The target is ATP synthase subunit delta from Chloroflexota.

Target sequence: MALGRSGARYAQALFELASQESNYEGWLNELIEVQEVLSNQDFKNLLNHAEVSVEQKHSAVEEAFNDNHQMIKNLVLLLIKNSATDCINDLVENYENLLDIHFGRQRIEVTTAVALDAAQITSMTEVVRQIVDKEVVLDSHVDESIIGGVVIRIGDQLLDGSIKTQLNDMRKAIKSGVI

Starting minibinder sequence: MLEKVLKLLKKIKPKPKLFSSSNTEAIEKLFDLMFSQFAKYFDKHVDEFDEEEAELIFAAYLYNLAYFIDGEDQYEIFLEYAERLEKFMEEKRQ

Folding the sequences together gives this model.
């Protein structure tokens, strides 16, 4: 199969195989482990080195991923063969997106001026769950420049309840003489 | 103070709501979070505001609360949190 260097194509292929074994989350956990190992620059250099034999690369993979599922090892070997180890981050991100679609989860980005504590994350998750009527995976971000309020991104939709936006609009209105 | 804010809101084009929520409990939780975030920010930066800036920030916060209201049945929640903010700002002026 000629998957090339597309992380999305690798993720789709792996997701389809995971469906046959009903082990989507287990394979995600192993993919994250692969991502961490491949982030090591020395290991990366070894796998991409033209003078290192295929057998030497294969042995390195077997040793590094000894406890991992054979299909995950096969994936790493395929990435090496196609010179596509650099796509691992894109692969993991695409696999996570496929999981979210499959399980009906909505990934939500929430931005506030001050970091949310655990109780606030719980409360915000409940608020967003009532808005979208789905299971929610909340990614919290801090941006002091918004002053206050909350900015919520749901896919392509943006709910900008930031004080910064309102204050800027009001300052423009004052300068123009509207108020 | 509320009358002044309403005048400001009429002069500023309101942002379109991206989705609607009629759940009173969700709105109250959101407003509690927004108040907490504002109070922490304001306390951290209290010496950086003159009176005119404080008035604009107060108005911006009230407009922001109105942005999340999905109808007249949630107006009492808006008024409750507007009064909390006014009391908070009065305490900080002293």
């Amino acid at each position: 199969m000629a998957l090339g260097r597309s992380g999305a194509r690798y993720a789709q292929a792996l997701f389809e195989l995971a469906s046959q074994e009903s082990n989507y989350e287990g394979w995600l956990n192993e993919l994250i482990e692969v991502q961490e190992v491949l982030s090591n620059q020395d290991f990366k250099n070894l796998l991409n080195h033209a003078e290192v034999s295929v057998e030497q690369k294969h042995s390195a993979v077997e040793e590094a991923f000894n406890d991992n599922h054979q299909m995950i090892k096969n994936l790493v070997l395929l990435l090496i063969k196609n010179s596509a180890t650099d796509c691992i981050n894109d692969l993991v991100e695409n696999y996570e997106n496929l999981l979210d679609i499959h399980f009906g989860r909505q990934r939500i980005e929430v931005t506030t001026a001050v970091a949310l504590d655990a109780a606030q994350i719980t409360s915000m998750t409940e608020v967003v769950r009532q808005i979208v009527d789905k299971e929610v995976v909340l990614d919290s971000h801090v941006d002091e420049s918004i002053i206050g309020g909350v900015v919520i991104r749901i896919g392509d939709q943006l709910l900008d309840g930031s004080i910064k936006t309102q204050l800027n609009d009001m300052r423009k209105a004052i300068k123009s003489g509207v108020i | 103070m509320l009358e002044k804010v309403l005048k400001l809101l009429k002069k500023i084009k309101p942002k379109p709501k991206l989705f609607s929520s009629s759940n009173t409990e969700a709105i109250e939780k959101l407003f509690d979070l927004m108040f907490s975030q504002f109070a922490k920010y304001f306390d951290k930066h209290v010496d950086e505001f003159d009176e005119e800036e404080a008035e604009l920030i107060f108005a911006a916060y009230l407009y922001n609360l109105a942005y999340f209201i999905d109808g007249e049945d949630q107006y009492e929640i808006f008024l409750e949190y507007a009064e909390r903010l006014e009391k908070f700002m009065e305490e900080k002026r002293q």

All the structures and outcomes that follow were predicted by computation, and none was measured in an experiment.

## Lys29Tyr

We begin in the binder's second helix with Lys29Tyr, whose predicted effect was negative. The lysine had rested against the target's Val127. Tyrosine kept that contact, added the target's Ser123 and Met124, and hydrogen-bonded to the backbone of its Gln120. But look one turn along: binder Leu33 lost Gln120 and Met124, and binder Ser36 lost its hydrogen bond to Gln120. The ring probably gained its contacts at its neighbors' expense, and lysine stayed.

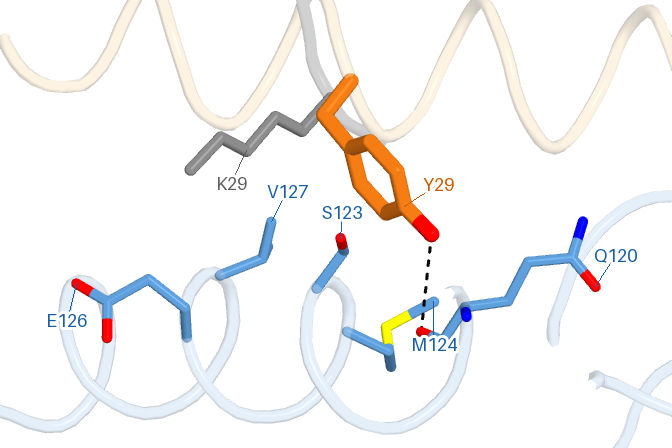
Lys29Tyr, with the old side chain in gray, the new one in orange, and target residues including Gln120, Met124 and Val127 in blue. These views use one predicted model apiece and draw its polar contacts as dashes; a bond that most other predictions lack is treated as absent in the text.

## Asn64His

Asn64His, in the third helix, brought a large predicted loss. The asparagine had touched the target's Gly161 and Gln166 and hydrogen-bonded to the Gly161 backbone. With histidine, the binder could no longer be placed reliably. We can only infer that a rigid ring was too bulky so close to the target's strand.

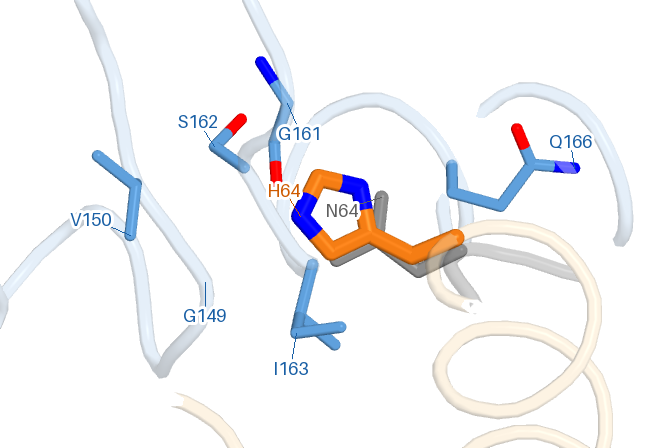
Asn64His near target Gly161, Ser162, Ile163 and Gln166.

## Lys15His/Phe68Ile

The variant Lys15His/Phe68Ile was predicted to bind worse. In the binder's loop, Lys15 had no stable partner, and histidine only grazed target Gln166. In the third helix, Phe68 had lain against target Gly161; isoleucine lost that contact, as did binder Tyr67 next door. A flat ring may cover the glycine better, although the two mutations cannot be separated.

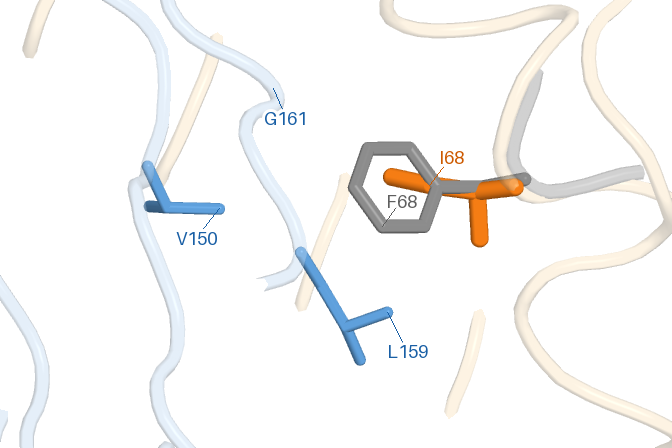
Phe68Ile with target Val150, Leu159 and Gly161.

## Phe19His/Glu53Asp

Predicted binding was reduced by Phe19His/Glu53Asp. The loop's Phe19 had bridged the target's Ile131 and Leu159. Histidine stayed against Ile131 and hydrogen-bonded to its backbone, but let go of Leu159, while binder Leu30 picked up target Val127. Neither acid at binder position 53 made lasting contact. I would suspect the more polar ring on a hydrophobic patch, though it was not tested alone.

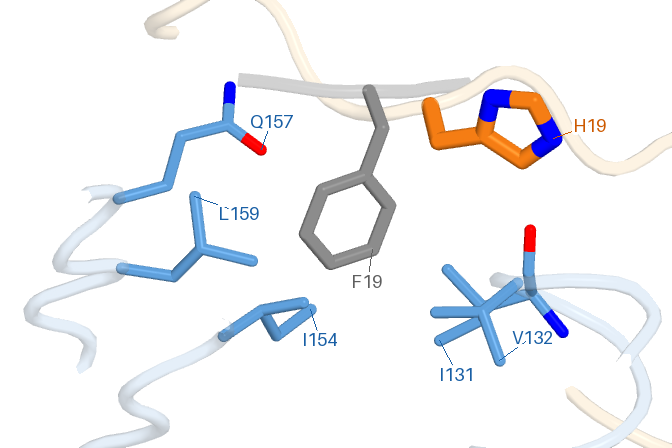
Phe19His with target Ile131, Ile154 and Leu159.

## Ala26Asn

Back in the second helix, Ala26Asn gave a predicted gain. Alanine had hardly reached the target's Val127 and Gln130. Asparagine settled against both and hydrogen-bonded to the Val127 backbone, so it seems to have filled a gap with a suitably placed polar group. This variant became the working design.

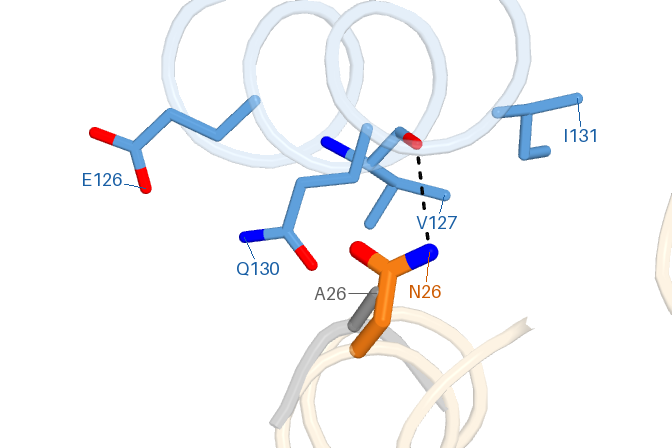
Ala26Asn beside target Val127 and Gln130.

## Leu33Lys

For Leu33Lys, the predicted effect was strongly negative. This second-helix leucine had nestled among the target's Leu116, Gln120 and Met124, and with lysine no trustworthy bound arrangement emerged. Burying a charge in such a largely hydrophobic spot is a likely explanation. The working design kept leucine.

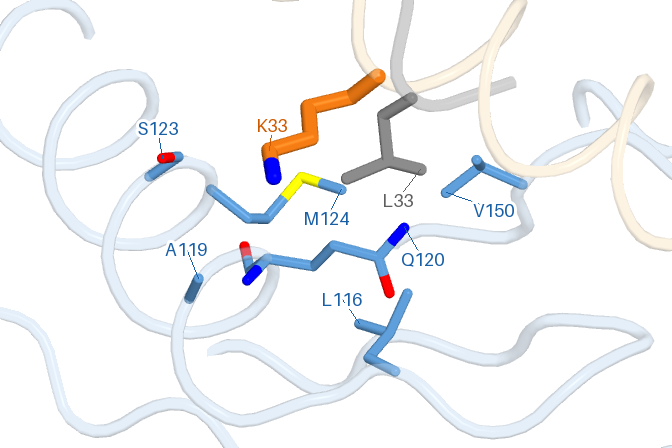
Leu33Lys among target Leu116, Gln120 and Met124.

## Asn64Thr

With Asn64Thr, predicted binding was improved. Threonine still touched target Gly161, but gave up asparagine's backbone hydrogen bond and its contact with target Gln166. Elsewhere, binder Leu18 gained target Ile154. So that hydrogen bond was dispensable, and together with the histidine result this suggests that a compact side chain suits the position. Threonine joined Asn26 in the working design.

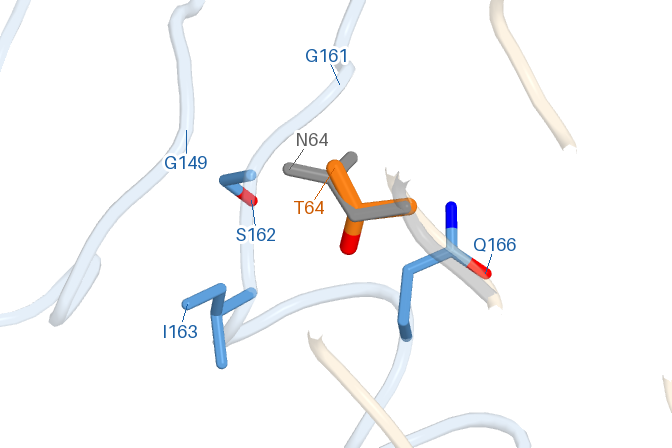
Asn64Thr near target Gly161 and Gln166.

## Tyr67Trp

Tyr67Trp left predicted binding essentially unchanged. From the third helix, both rings lay across the target's Leu159, Asp160 and Gly161. The larger ring found no new partner on this strand, and tyrosine stayed.

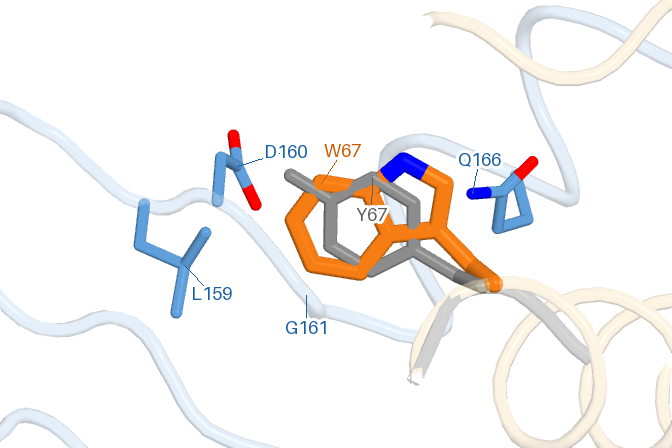
Tyr67Trp against target Leu159, Asp160 and Gly161.

## Leu33Ile/Tyr63Arg

Leu33Ile/Tyr63Arg was predicted to bind better. Isoleucine kept target Met124 and exchanged Leu116 and Gln120 for Ser123. In the third helix, Tyr63 had simply touched target Gln166; arginine also hydrogen-bonded to it and reached Met170, as its long chain and polar tip allow.

Binder Lys11, Lys15 and Leu56 gained the target's Val178, Leu159 and Met170, respectively, while binder Lys40 lost a salt bridge to target Asp117. We cannot credit either mutation alone, and both entered the working design.

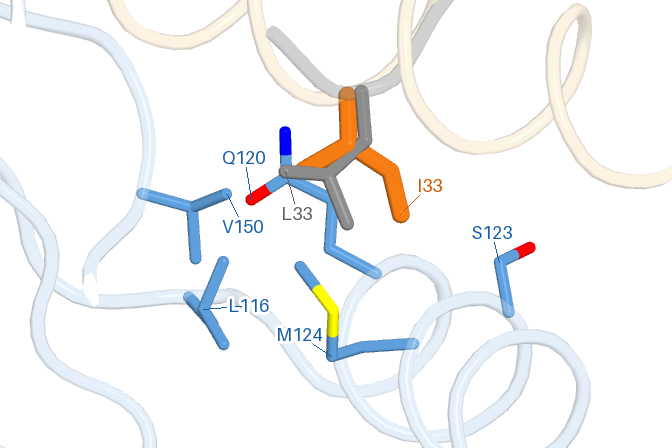
Leu33Ile among target Leu116, Gln120, Ser123 and Met124.

## Lys44Ile

Lys44Ile made no appreciable difference to predicted binding. It removed a salt bridge from the second helix to target Glu144, and isoleucine found no steady partner. Meanwhile, binder Asn26 hydrogen-bonded to target Gln130, Lys40 recovered target Asp117, and Tyr41 reached target Val114. Either these compensated or the original bridge was worth little. The mutation was not kept.

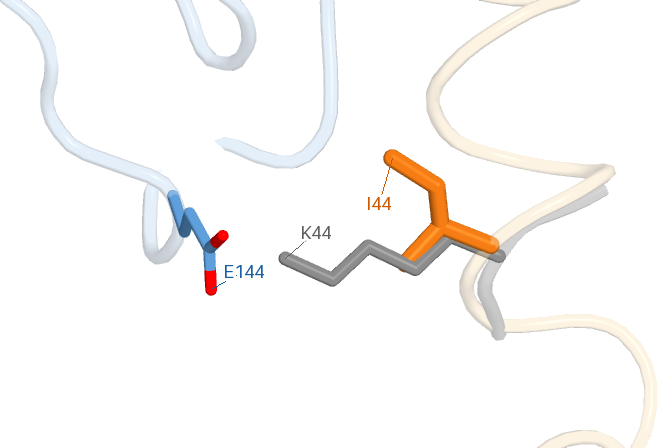
Lys44Ile with target Glu144.

## Ile33Phe

A large predicted loss came with Ile33Phe. The ring left the target's Ser123 and Met124 for its Thr112, Leu116 and Gln120. Around it, binder Leu30 lost Met124, and binder Asn26 and Gln37 lost hydrogen bonds to the backbones of target Val127 and Ala115. Being hydrophobic was apparently not enough: the bulkier side chain seems to have unsettled the helix along the interface.

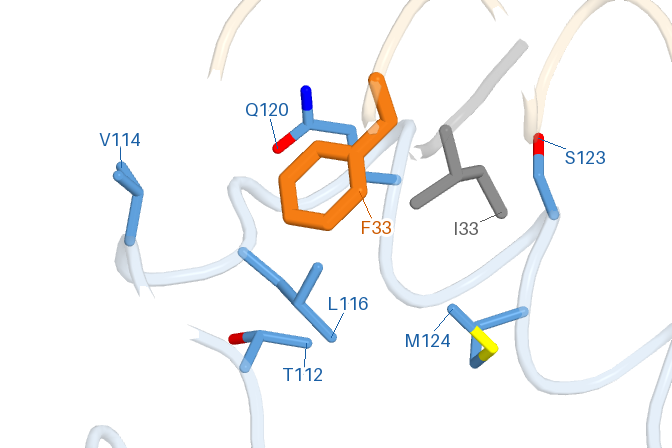
Ile33Phe among target Thr112, Leu116, Gln120 and Met124.

## Lys44His

Predicted binding was about the same with Lys44His. Again the salt bridge to target Glu144 disappeared, this time with no new contacts elsewhere. Taken with isoleucine, that suggests the bridge contributed little, as is common for exposed charge pairs. Lysine remained in the working design.

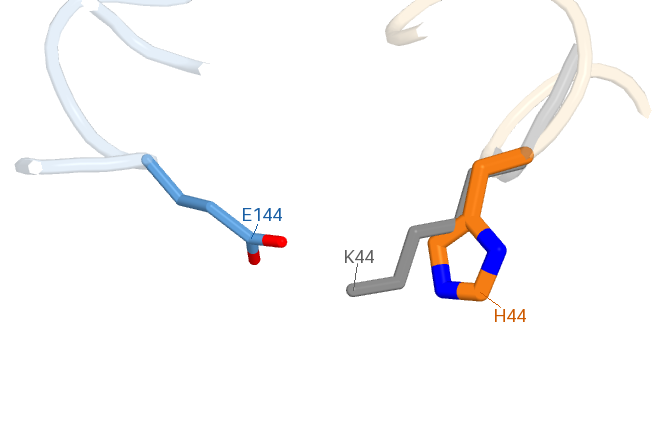
Lys44His with target Glu144.

## Ala60Ile

The predicted effect of Ala60Ile, in the third helix, was negative. Alanine had sat against the target's Gln166 and Leu167; isoleucine kept Leu167 but traded Gln166 for Met170. Binder Lys13, Asn26 and Ile33 picked up contacts, yet Ile33 lost target Ser123, and binder Gln37 lost target Leu116 and its hydrogen bond to Ala115. Extra bulk here may have shifted the whole binder, so alanine stayed.

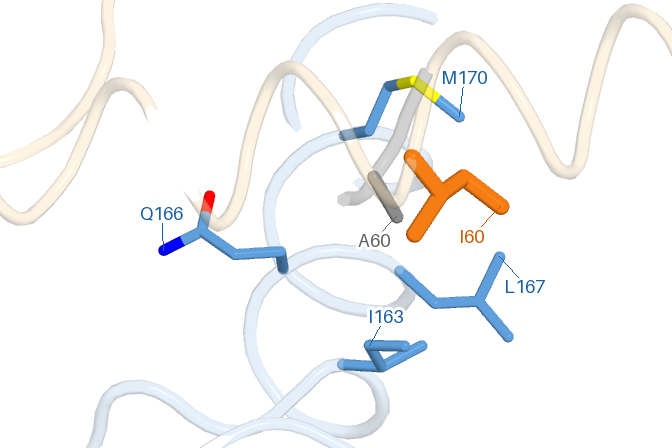
Ala60Ile facing target Gln166, Leu167 and Met170.

## Lys40Arg

Lys40Arg had a neutral predicted effect. Both of these long, positive side chains leaned from the second helix onto target Val114. Arginine added no contact and was not carried forward.

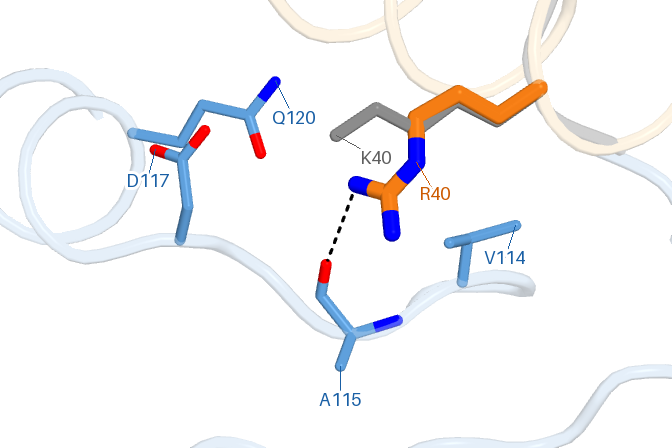
Lys40Arg near target Val114 and Asp117.

## Leu56Phe/Tyr67Arg

Leu56Phe/Tyr67Arg produced a predicted loss. In the third helix, phenylalanine extended leucine's contact with target Met170 to Leu167 and Ile174. Arginine hydrogen-bonded to the backbone of target Asp160 but gave up tyrosine's broad contact with Leu159, Asp160 and Gly161. Binder Lys15 also lost Leu159, and binder Tyr41 lost target Glu144. Since tryptophan had been tolerated at 67, losing the ring is a plausible cause, but Phe56 may share the blame.

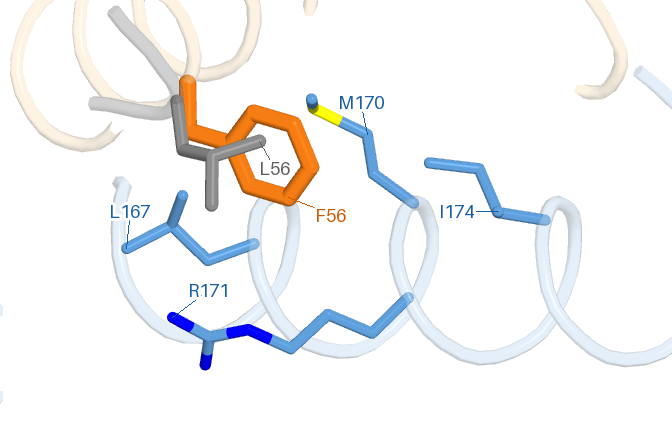
Leu56Phe with target Leu167, Met170 and Ile174.

## Leu8Thr/Ala60Tyr

Leu8Thr/Ala60Tyr was predicted to bind much worse. In the first helix, Leu8 had touched the target's Met170, Ile174 and Ile179, and the shorter, more polar threonine held none of them. Tyr60 kept alanine's partners and added Met170, while binder Leu56 and Ala59 lost that same methionine. Binder Lys11 also lost target Val178, though Lys40 regained target Asp117. Crowding at 60 would fit the isoleucine result, but the missing leucine could matter as much.

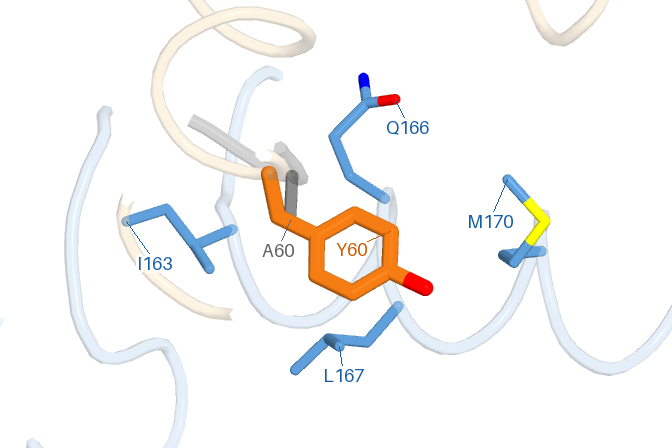
Ala60Tyr facing target Gln166, Leu167 and Met170.

## What the target wants

The best design overall carried Ala26Asn/Leu33Ile/Tyr63Arg/Asn64Thr. It was predicted to bind far better than the starting design, with a confidently modelled interface.

Final sequence: MLEKVLKLLKKIKPKPKLFSSSNTENIEKLFDIMFSQFAKYFDKHVDEFDEEEAELIFAAYLRTLAYFIDGEDQYEIFLEYAERLEKFMEEKRQ

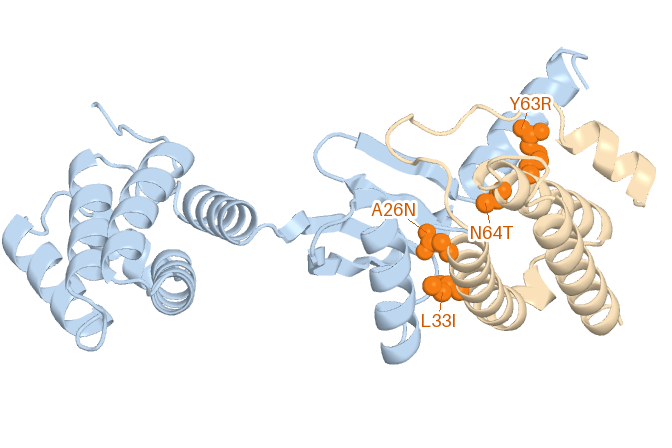
The final complex, with the target in pale blue, the binder in pale orange, and the side chains that differ from the start as orange spheres.

So what did the predictions favor? Along the binder's second helix, they favored a medium-sized aliphatic residue at 33, beside Leu30, against the target's Met124. Polar residues flanked this patch, with binder Asn26 and Gln37 hydrogen-bonding to the target's backbone and Ser36 to its Gln120.

In the third helix, they favored small side chains where the proteins came close: alanine at 60 and threonine at 64. Binder Arg63 suited the target's Gln166 and Met170, though it was only tried with Ile33. Aromatic rings at binder positions 67 and 68 covered the target strand around Leu159 and Gly161, while binder Phe19 and Leu8 met hydrophobic patches around target Ile131 and Ile174. The case for keeping those hydrophobic residues rests on paired mutations, so it is less certain.

The predictions argued against lysine or phenylalanine at binder position 33, tyrosine at 29, histidine at 64 and added bulk at 60, and were indifferent to the swaps tried at 40 and 44. Above all, they favored side chains that fitted the available space and left their neighbors' contacts intact.